# Design review: a minibinder against a cyanobacterial addiction module antidote protein

The starting design was a 79-residue minibinder that laid two helices against a mostly helical site on the addiction module antidote protein from Cyanophyceae. All structures and binding outcomes here were predicted by computation; none was measured.

Target sequence: MSKKLRNHDEVVFEQLLNPEMAKAYLDVALEEYEQDGDLGFFLEALRNVVEARSGMTSLAEKTGLNRQNLYRVLSPEGNPELRTISLILHHLGYRLSVQPIQS

Starting binder: DRRRRRRREESEEESGGESSEEEIMEKLIKVFRLYMIGHRYIRRAAKEAKNEEEAEEAEEMLKELAEAFEMMLEMVLNQ

This is the structural model for those sequences.
Amino acid sequence: MSKKLRNHDEVVFEQLLNPEMAKAYLDVALEEYEQDGDLGFFLEALRNVVEARSGMTSLAEKTGLNRQNLYRVLSPEGNPELRTISLILHHLGYRLSVQPIQS
Amino acid sequence: DRRRRRRREESEEESGGESSEEEIMEKLIKVFRLYMIGHRYIRRAAKEAKNEEEAEEAEEMLKELAEAFEMMLEMVLNQ
């Protein structure tokens, strides 16, 4: 039997187990945010990486936030402080950096 | 932005046979990035569909994108 076509979430989650793929996923979300200002897309992407890699329970323990706060922060309507985003990224093994704009 | 991504990939091009795994990973990343960008674009088109025909067309495009992505992943991994 050939494998059934996976839905989008299944396709994404499988790839996010690899740190380089997870980085690419977040990079795309940030590039899209730069184009249209859709912070919710980036927050959803960040939540997906957390869920695929460490889980919300581990993140809550490391950041000192409860799970309810984490779901609120990473919801499409969330507006987390930069400090919060940095803590989540560090938990995942990433850090913020700046890149020059070419033009 | 496309030029910056392409330049980074080109600058990582040379190493011995052991680096073929790095080249495979670079290809997987390119395929995944194209999938994510395409999916987002098509999902927007689906949300903006004016009638059932356009919505069905967008859903068909999403299916085709997922199939293309799976095929490309298999091709890259099996080279």
């Amino acid at each position: 039997m050939s494998k059934k076509l996976r839905n989008h979430d299944e396709v994404v989650f499988e790839q996010l187990l690899n740190p380089e793929m997870a980085k690419a996923y977040l990079d795309v979300a940030l590039e899209e945010y730069e184009q249209d200002g859709d912070l919710g897309f980036f927050l959803e992407a960040l939540r997906n990486v957390v869920e695929a890699r460490s889980g919300m329970t581990s993140l809550a323990e490391k950041t000192g936030l409860n799970r309810q706060n984490l779901y609120r922060v990473l919801s499409p309507e969330g507006n987390p402080e930069l400090r919060t985003i940095s803590l989540i990224l560090h938990h995942l093994g990433y850090r913020l950096s700046v890149q020059p704009i070419q033009s | 932005d496309r030029r910056r991504r392409r330049r980074r990939e080109e600058s990582e091009e040379e190493s011995g046979g052991e680096s073929s795994e790095e080249e495979i990973m670079e290809k997987l990343i390119k395929v995944f990035r194209l999938y994510m960008i395409g999916h987002r674009y098509i999902r927007r088109a689906a949300k903006e569909a004016k009638n059932e025909e356009e919505a069905e067309e967008a859903e068909e495009m999403l299916k085709e994108l997922a199939e293309a992505f799976e095929m490309m992943l298999e091709m890259v991994l099996n080279q």

Helix 1 supplied most of the interface. Binder M25 and L28 rested on target E20 and M21, respectively, while F32 lay against target Q15, M21 and Y25, and M36 against target Y25 and V28. Binder Y35 and H39 hydrogen-bonded to target H8. Binder R33, R40 and R44 formed salt bridges along an acidic stretch comprising target E31, E32, D36 and D38.

On helix 2, binder K63 and E67 touched target L5, F69 covered target V11 and Q15, and E70 paired with target R6. Each candidate was made from, and compared with, the incumbent, the best design up to that point. All swaps were in the binder.

## R33F and E70V

The candidate combining R33F and E70V ranked far worse and was dropped. R33 had leaned on target V28 and paired with target E31, while E70 had paired with target R6. Neither hydrophobic replacement could form a salt bridge, a plausible cost, but the complex could not be modelled reliably and neither swap could be blamed alone.

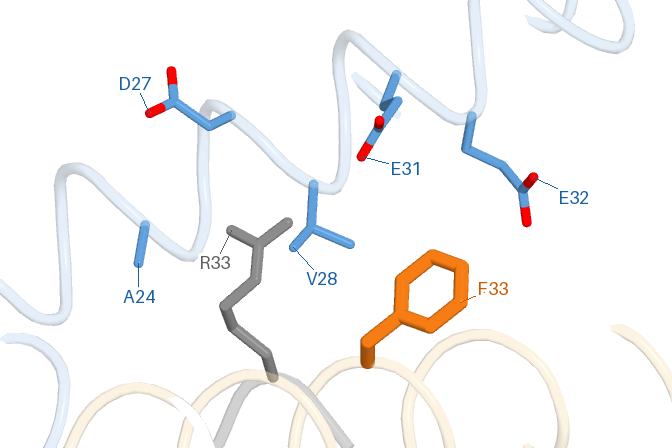
R33F near target V28, E31 and E32, with the old side chain gray, the new one orange and target residues blue. Each close-up shows one of several predicted models, with close polar atoms joined by dashes; the text follows the consensus of the predictions, so the two can differ.

## L28E

L28E left the ranking about where it was, so leucine stayed. The glutamate lay against target M21 just as leucine had, suggesting that its short hydrocarbon stem was enough for this contact.

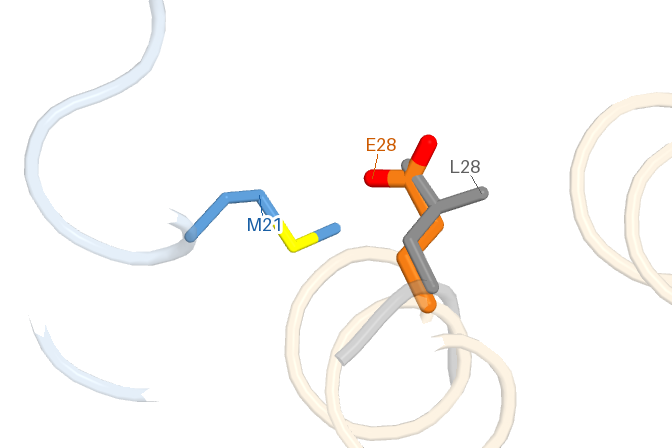
L28E beside target M21.

## F32Y

With F32Y, the design ranked worse, and phenylalanine was retained. Its ring had nestled among target Q15, M21 and Y25. Tyrosine's added hydroxyl may have been hard to accommodate there, although no dependable placement of the binder emerged to confirm this.

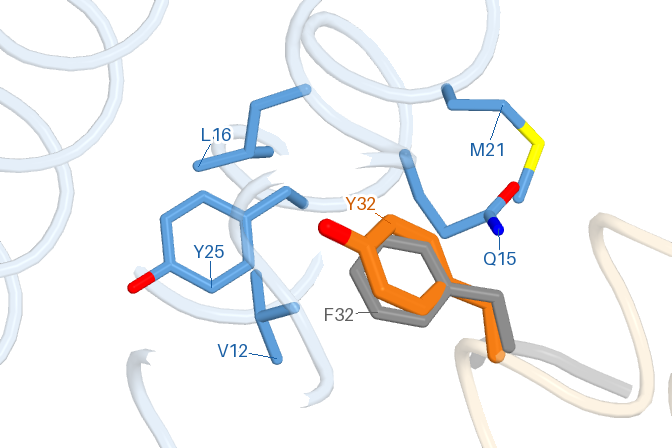
F32Y among target V12, Q15, L16, M21 and Y25.

## M25G and E70A

Together, M25G and E70A ranked worse and were set aside. Position 25 lost its contact with target E20, and position 70 its salt bridge to target R6. Either loss could have mattered, as could glycine's tendency to destabilize a helix.

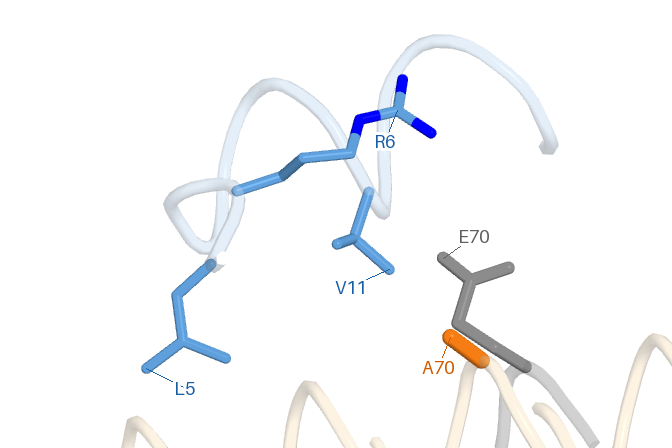
E70A near target L5, R6 and V11.

## Y35F and L73F

Pairing Y35F with L73F made no real difference, and the incumbent stood. F35 still lay against target H8 and V11 but lacked the hydroxyl for a hydrogen bond. On helix 2, L73 had only grazed target Q15, whereas F73 settled against target Q15 and M21. Binder M25 also came away from target E20, so gains and losses may have cancelled.

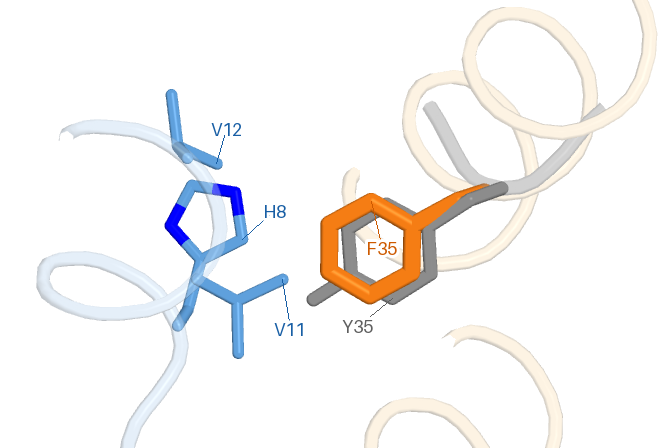
Y35F beside target H8, V11 and V12.

## R44K and E67D

R44K with E67D ranked level with the incumbent and was not kept. Lysine preserved the positive charge and the salt bridge to target D36. The shorter aspartate at 67 gave up contact with target L5, apparently at little cost.

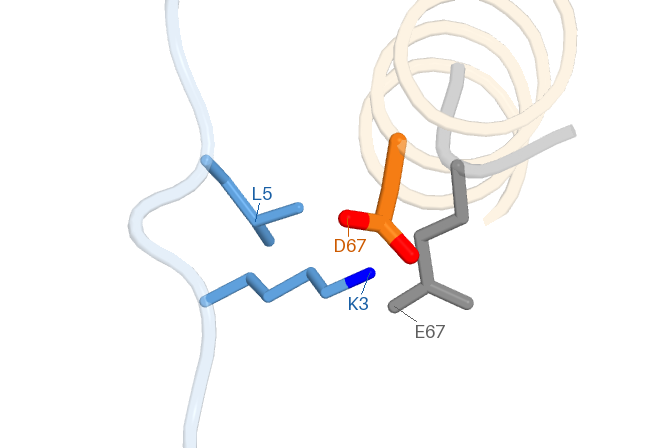
E67D near target K3 and L5.

## R3K

The ranking was essentially unchanged by R3K, which was not adopted. Neither side chain, near the beginning of helix 1, made lasting contact with the target.

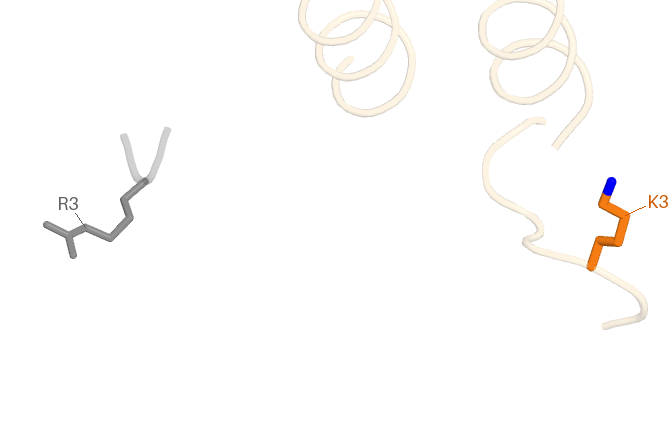
R3K, with the old binder overlaid on the new pose and no target residue near enough to draw.

## R3S and M36K

Combining R3S and M36K gave a candidate that ranked far worse and was discarded. It yielded no trustworthy bound structure. Since R3 had not engaged the target and M36 had rested on target Y25 and V28, a charge against that hydrophobic surface seemed the likelier cause, though it was not tested alone.

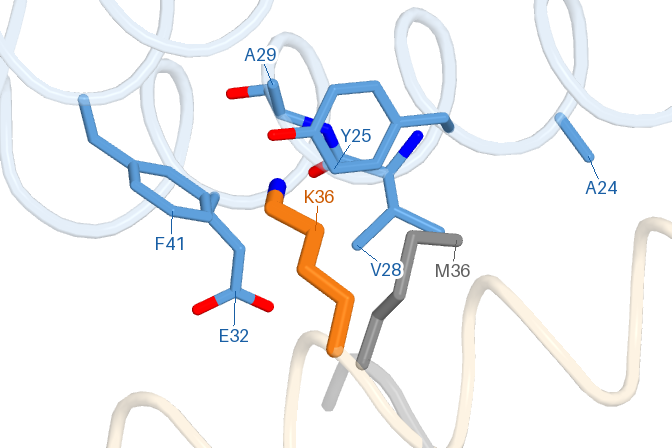
M36K overlaid on the earlier design's pose, near target Y25, V28, A29 and F41.

## M36L

M36L ranked far better and became the incumbent. Leucine met the same target residues as methionine, Y25 and V28, and binder M25 gained contact with target M21. Being less flexible, leucine may have fitted this hydrophobic patch at a lower entropic cost, but the contacts alone did not explain so large a gain.

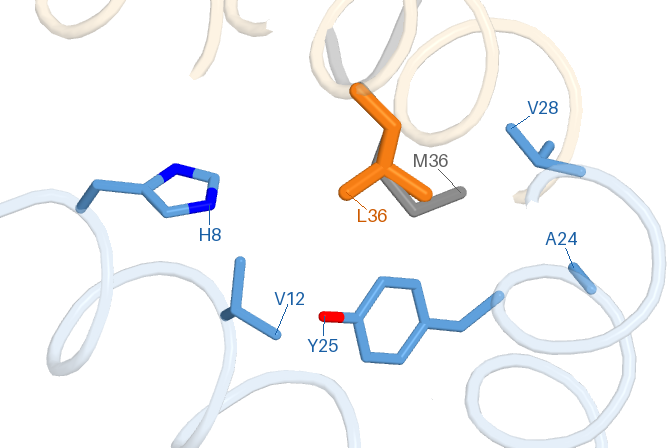
M36L near target A24, Y25 and V28.

## I37Y and K63F

The I37Y and K63F candidate roughly tied with the incumbent and went no further. I37 had skimmed target V28 and E32; tyrosine rested on V28 and hydrogen-bonded to target E31. Position 63 exchanged its contact with target L5 for a faint one with target R6. Elsewhere, binder F32 lost touch with target L16 and binder E70 lost its salt bridge, perhaps offsetting the new hydrogen bond.

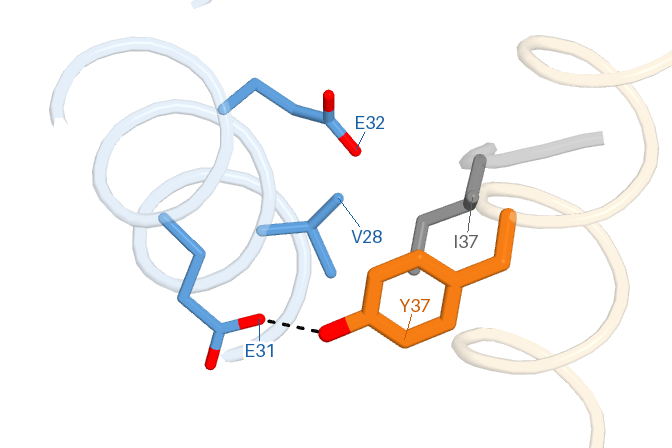
I37Y beside target V28, E31 and E32.

## K63L

K63L had no appreciable effect on the ranking, and lysine stayed. Leucine did not maintain lysine's contact with target L5, which suggested that this loop contact contributed little.

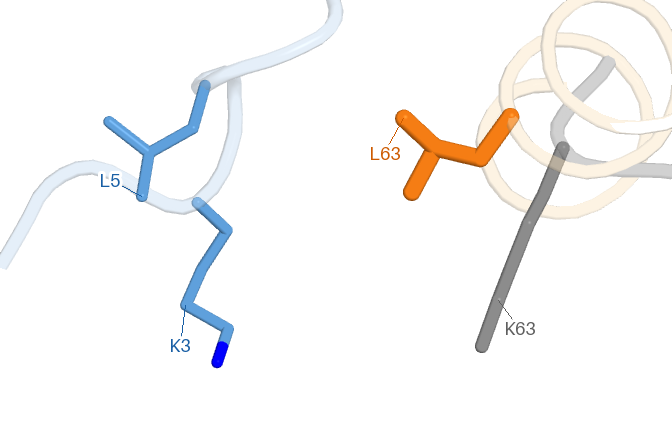
K63L near target K3 and L5.

## L36V

With L36V, the candidate ranked about the same, leaving leucine in place. Valine still reached target Y25 and V28, and neighboring binder I37 gained contact with V28. The patch appeared to tolerate a smaller hydrophobic side chain.

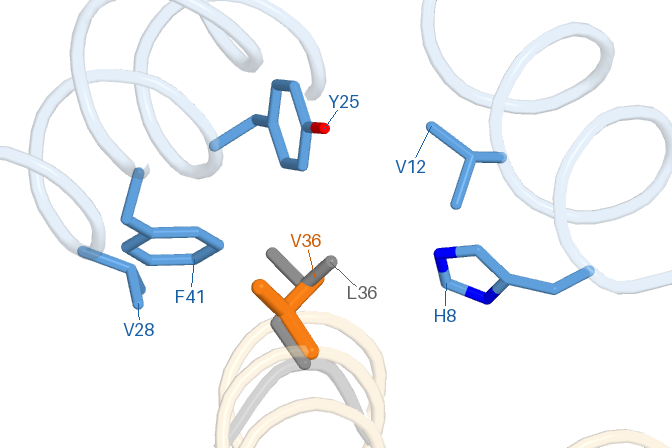
L36V among target V12, Y25, V28 and F41.

## F32P and R40Y

F32P plus R40Y ranked worse and was rejected. F32 had contacted target Q15, L16 and M21, but proline kept only M21. Y40 spread over target Y25, V28, A29, E32 and F41, without arginine's salt bridges to target E32, D36 and D38. The binder shifted, pulling its M25 and L28 off the target and bringing its I29 onto target M21. A proline-distorted helix or the lost charge could have been responsible.

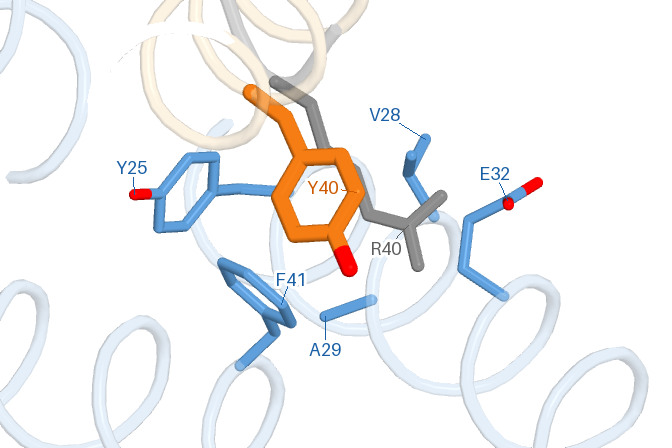
R40Y near target Y25, E32 and F41, with the old binder overlaid on the new pose.

## E70D

E70D ranked on a par with the incumbent and was not carried forward. Aspartate still formed the salt bridge to target R6, so that pairing seemed to tolerate a shorter side chain.

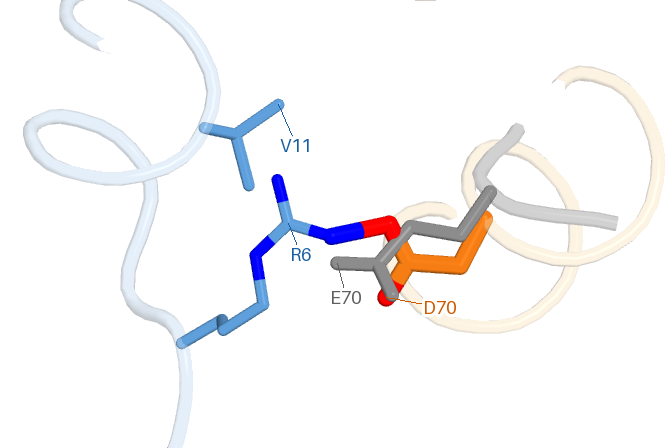
E70D beside target R6 and V11.

## A58L and E67A

The candidate carrying A58L and E67A ranked better, and both swaps joined M36L in the incumbent. Position 58 had no persistent target contact before or after. E67 no longer had one either, and alanine merely brushed target L5. Binder E70 gained contact with target V11 but also approached the like-charged target E14. These changes did not clearly explain the gain; helix 2 may have settled differently.

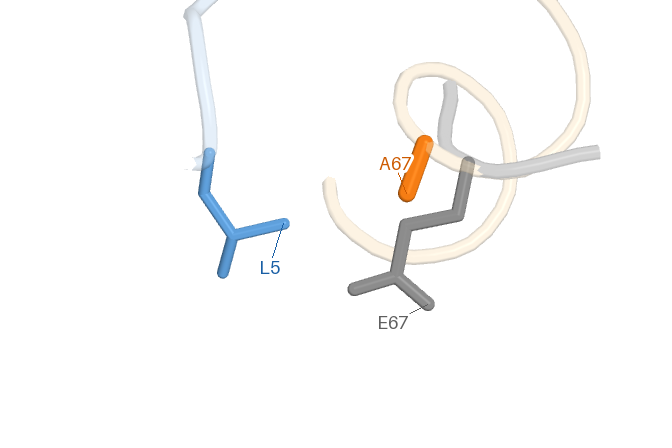
E67A beside target L5.

## F32Y and R40I

When F32Y was joined by R40I, the design ranked far worse, and neither was kept. F32 had been surrounded by target V12, Q15, L16, M21 and Y25; tyrosine hydrogen-bonded to the V12 backbone but no longer packed against V12 or L16. Isoleucine at 40 retained contact with target E32 and F41 while forfeiting the salt bridges. F32Y had already hurt on its own in the starting design, and losing the charge may have added to the damage.

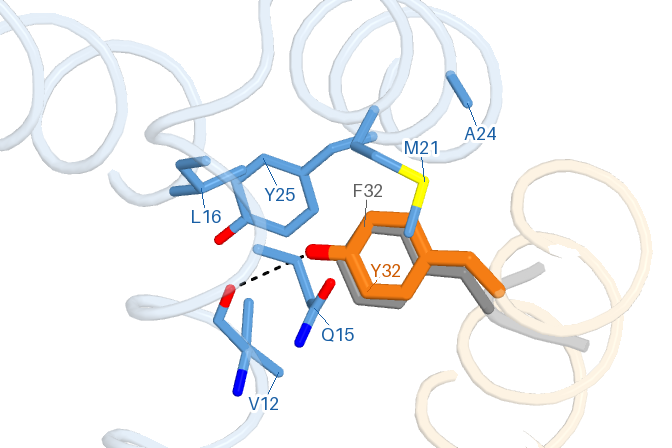
F32Y surrounded by target V12, Q15, L16, M21 and Y25.

## A67F and E70V

A67F and E70V together ranked much like the incumbent, which held its place. Despite its size, F67 only glanced off target L5, as alanine had. V70 stayed on target V11, shedding both the salt bridge to target R6 and the possible repulsion from target E14. That salt bridge therefore looked dispensable in this setting.

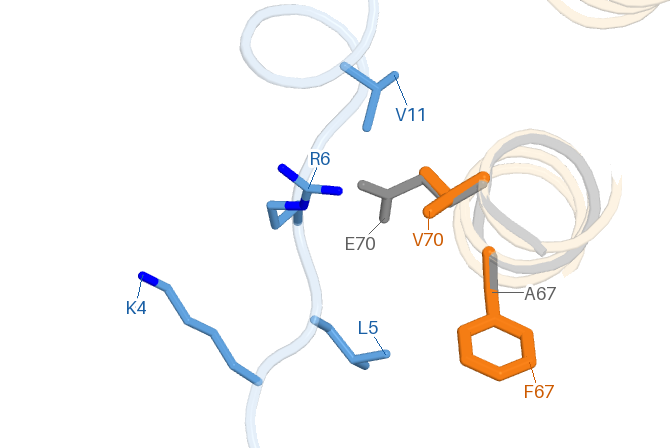
E70V and A67F near target L5, R6 and V11.

## F32L and E70L

F32L with E70L ranked far worse and was abandoned. Of phenylalanine's partners, L32 reached only target M21. L70 lay against target R6 and V11 with no charge to pair. Binder I29 gained contact with target A24, but binder H39 lost its hydrogen bond to target H8. Because a hydrophobic residue at 70 had just been tolerated, unfilled space around position 32 seemed the more likely cause.

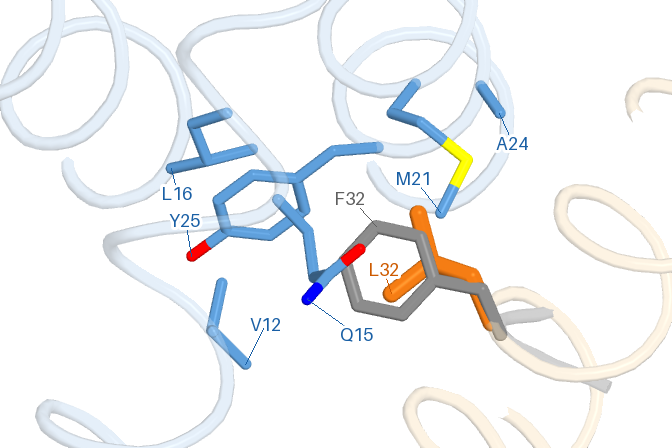
F32L among target V12, Q15, L16, M21 and Y25.

## F32L and L36Y

Paired with L36Y, F32L ranked better, and this candidate became the incumbent. L32 kept only target M21 and Y25, while Y36 held leucine's contacts with target Y25 and V28 and extended to target A29 and E32. Binder I29, Y35 and I37 gained contact with target A24, V12 and V28, respectively, although binder R40 lost its salt bridges to target E32 and D38. The larger ring at 36 may have compensated for the smaller side chain at 32, but L36Y was never tried alone.

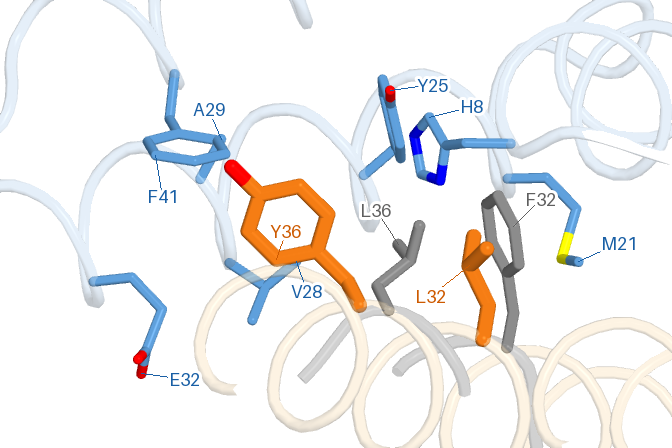
F32L and L36Y beside target M21, Y25, V28, A29 and E32.

## The design with F32L, M36Y, A58L and E67A

That last candidate was the best overall. It ranked far better than the start, and its interface was predicted with confidence.

Final binder: DRRRRRRREESEEESGGESSEEEIMEKLIKVLRLYYIGHRYIRRAAKEAKNEEEAEELEEMLKELAAAFEMMLEMVLNQ

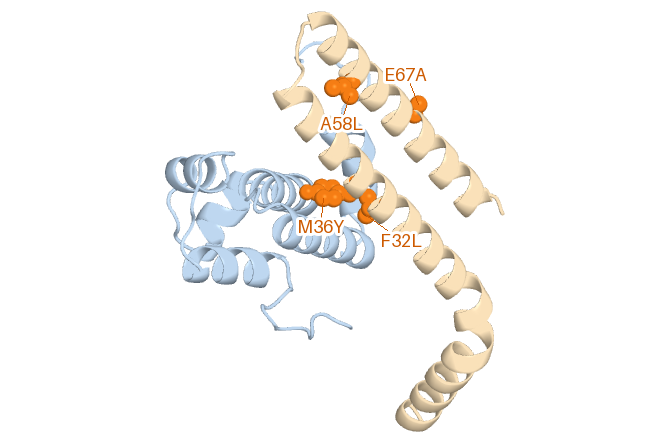
The final complex, with the target pale blue, the binder pale orange and side chains that differ from the start as orange spheres.

## What the predictions favored

Binder positions 32 and 36 formed the center of the interface, over target M21, Y25 and V28, and were best considered as a pair. The predictions favored phenylalanine at 32 with leucine or valine at 36, and favored leucine at 32 with tyrosine at 36 still more. This suggested a need for well-fitted hydrophobic bulk, with a ring at either position.

Around that center, the best design kept M25 and L28 on target M21, and Y35 and H39 as hydrogen-bonding partners for target H8. It met the target's acidic residues with positive charge: binder R33 paired with target E31, R40 and R44 with target D36, R44 and K47 with target D38, and R43 with target E44. Lysine appeared to serve equally well at 44. Helix 2 was more permissive at 63, 67 and 70, and leucine at 58 with alanine at 67 was favored for reasons that remained unclear.

The predictions disfavored tyrosine at 32. They also went against candidates with proline at 32, leucine at both 32 and 36, lysine at 36, glycine at 25, or an uncharged replacement for R33 or R40. Each of those came with another swap, so they were grounds for caution rather than isolated causes.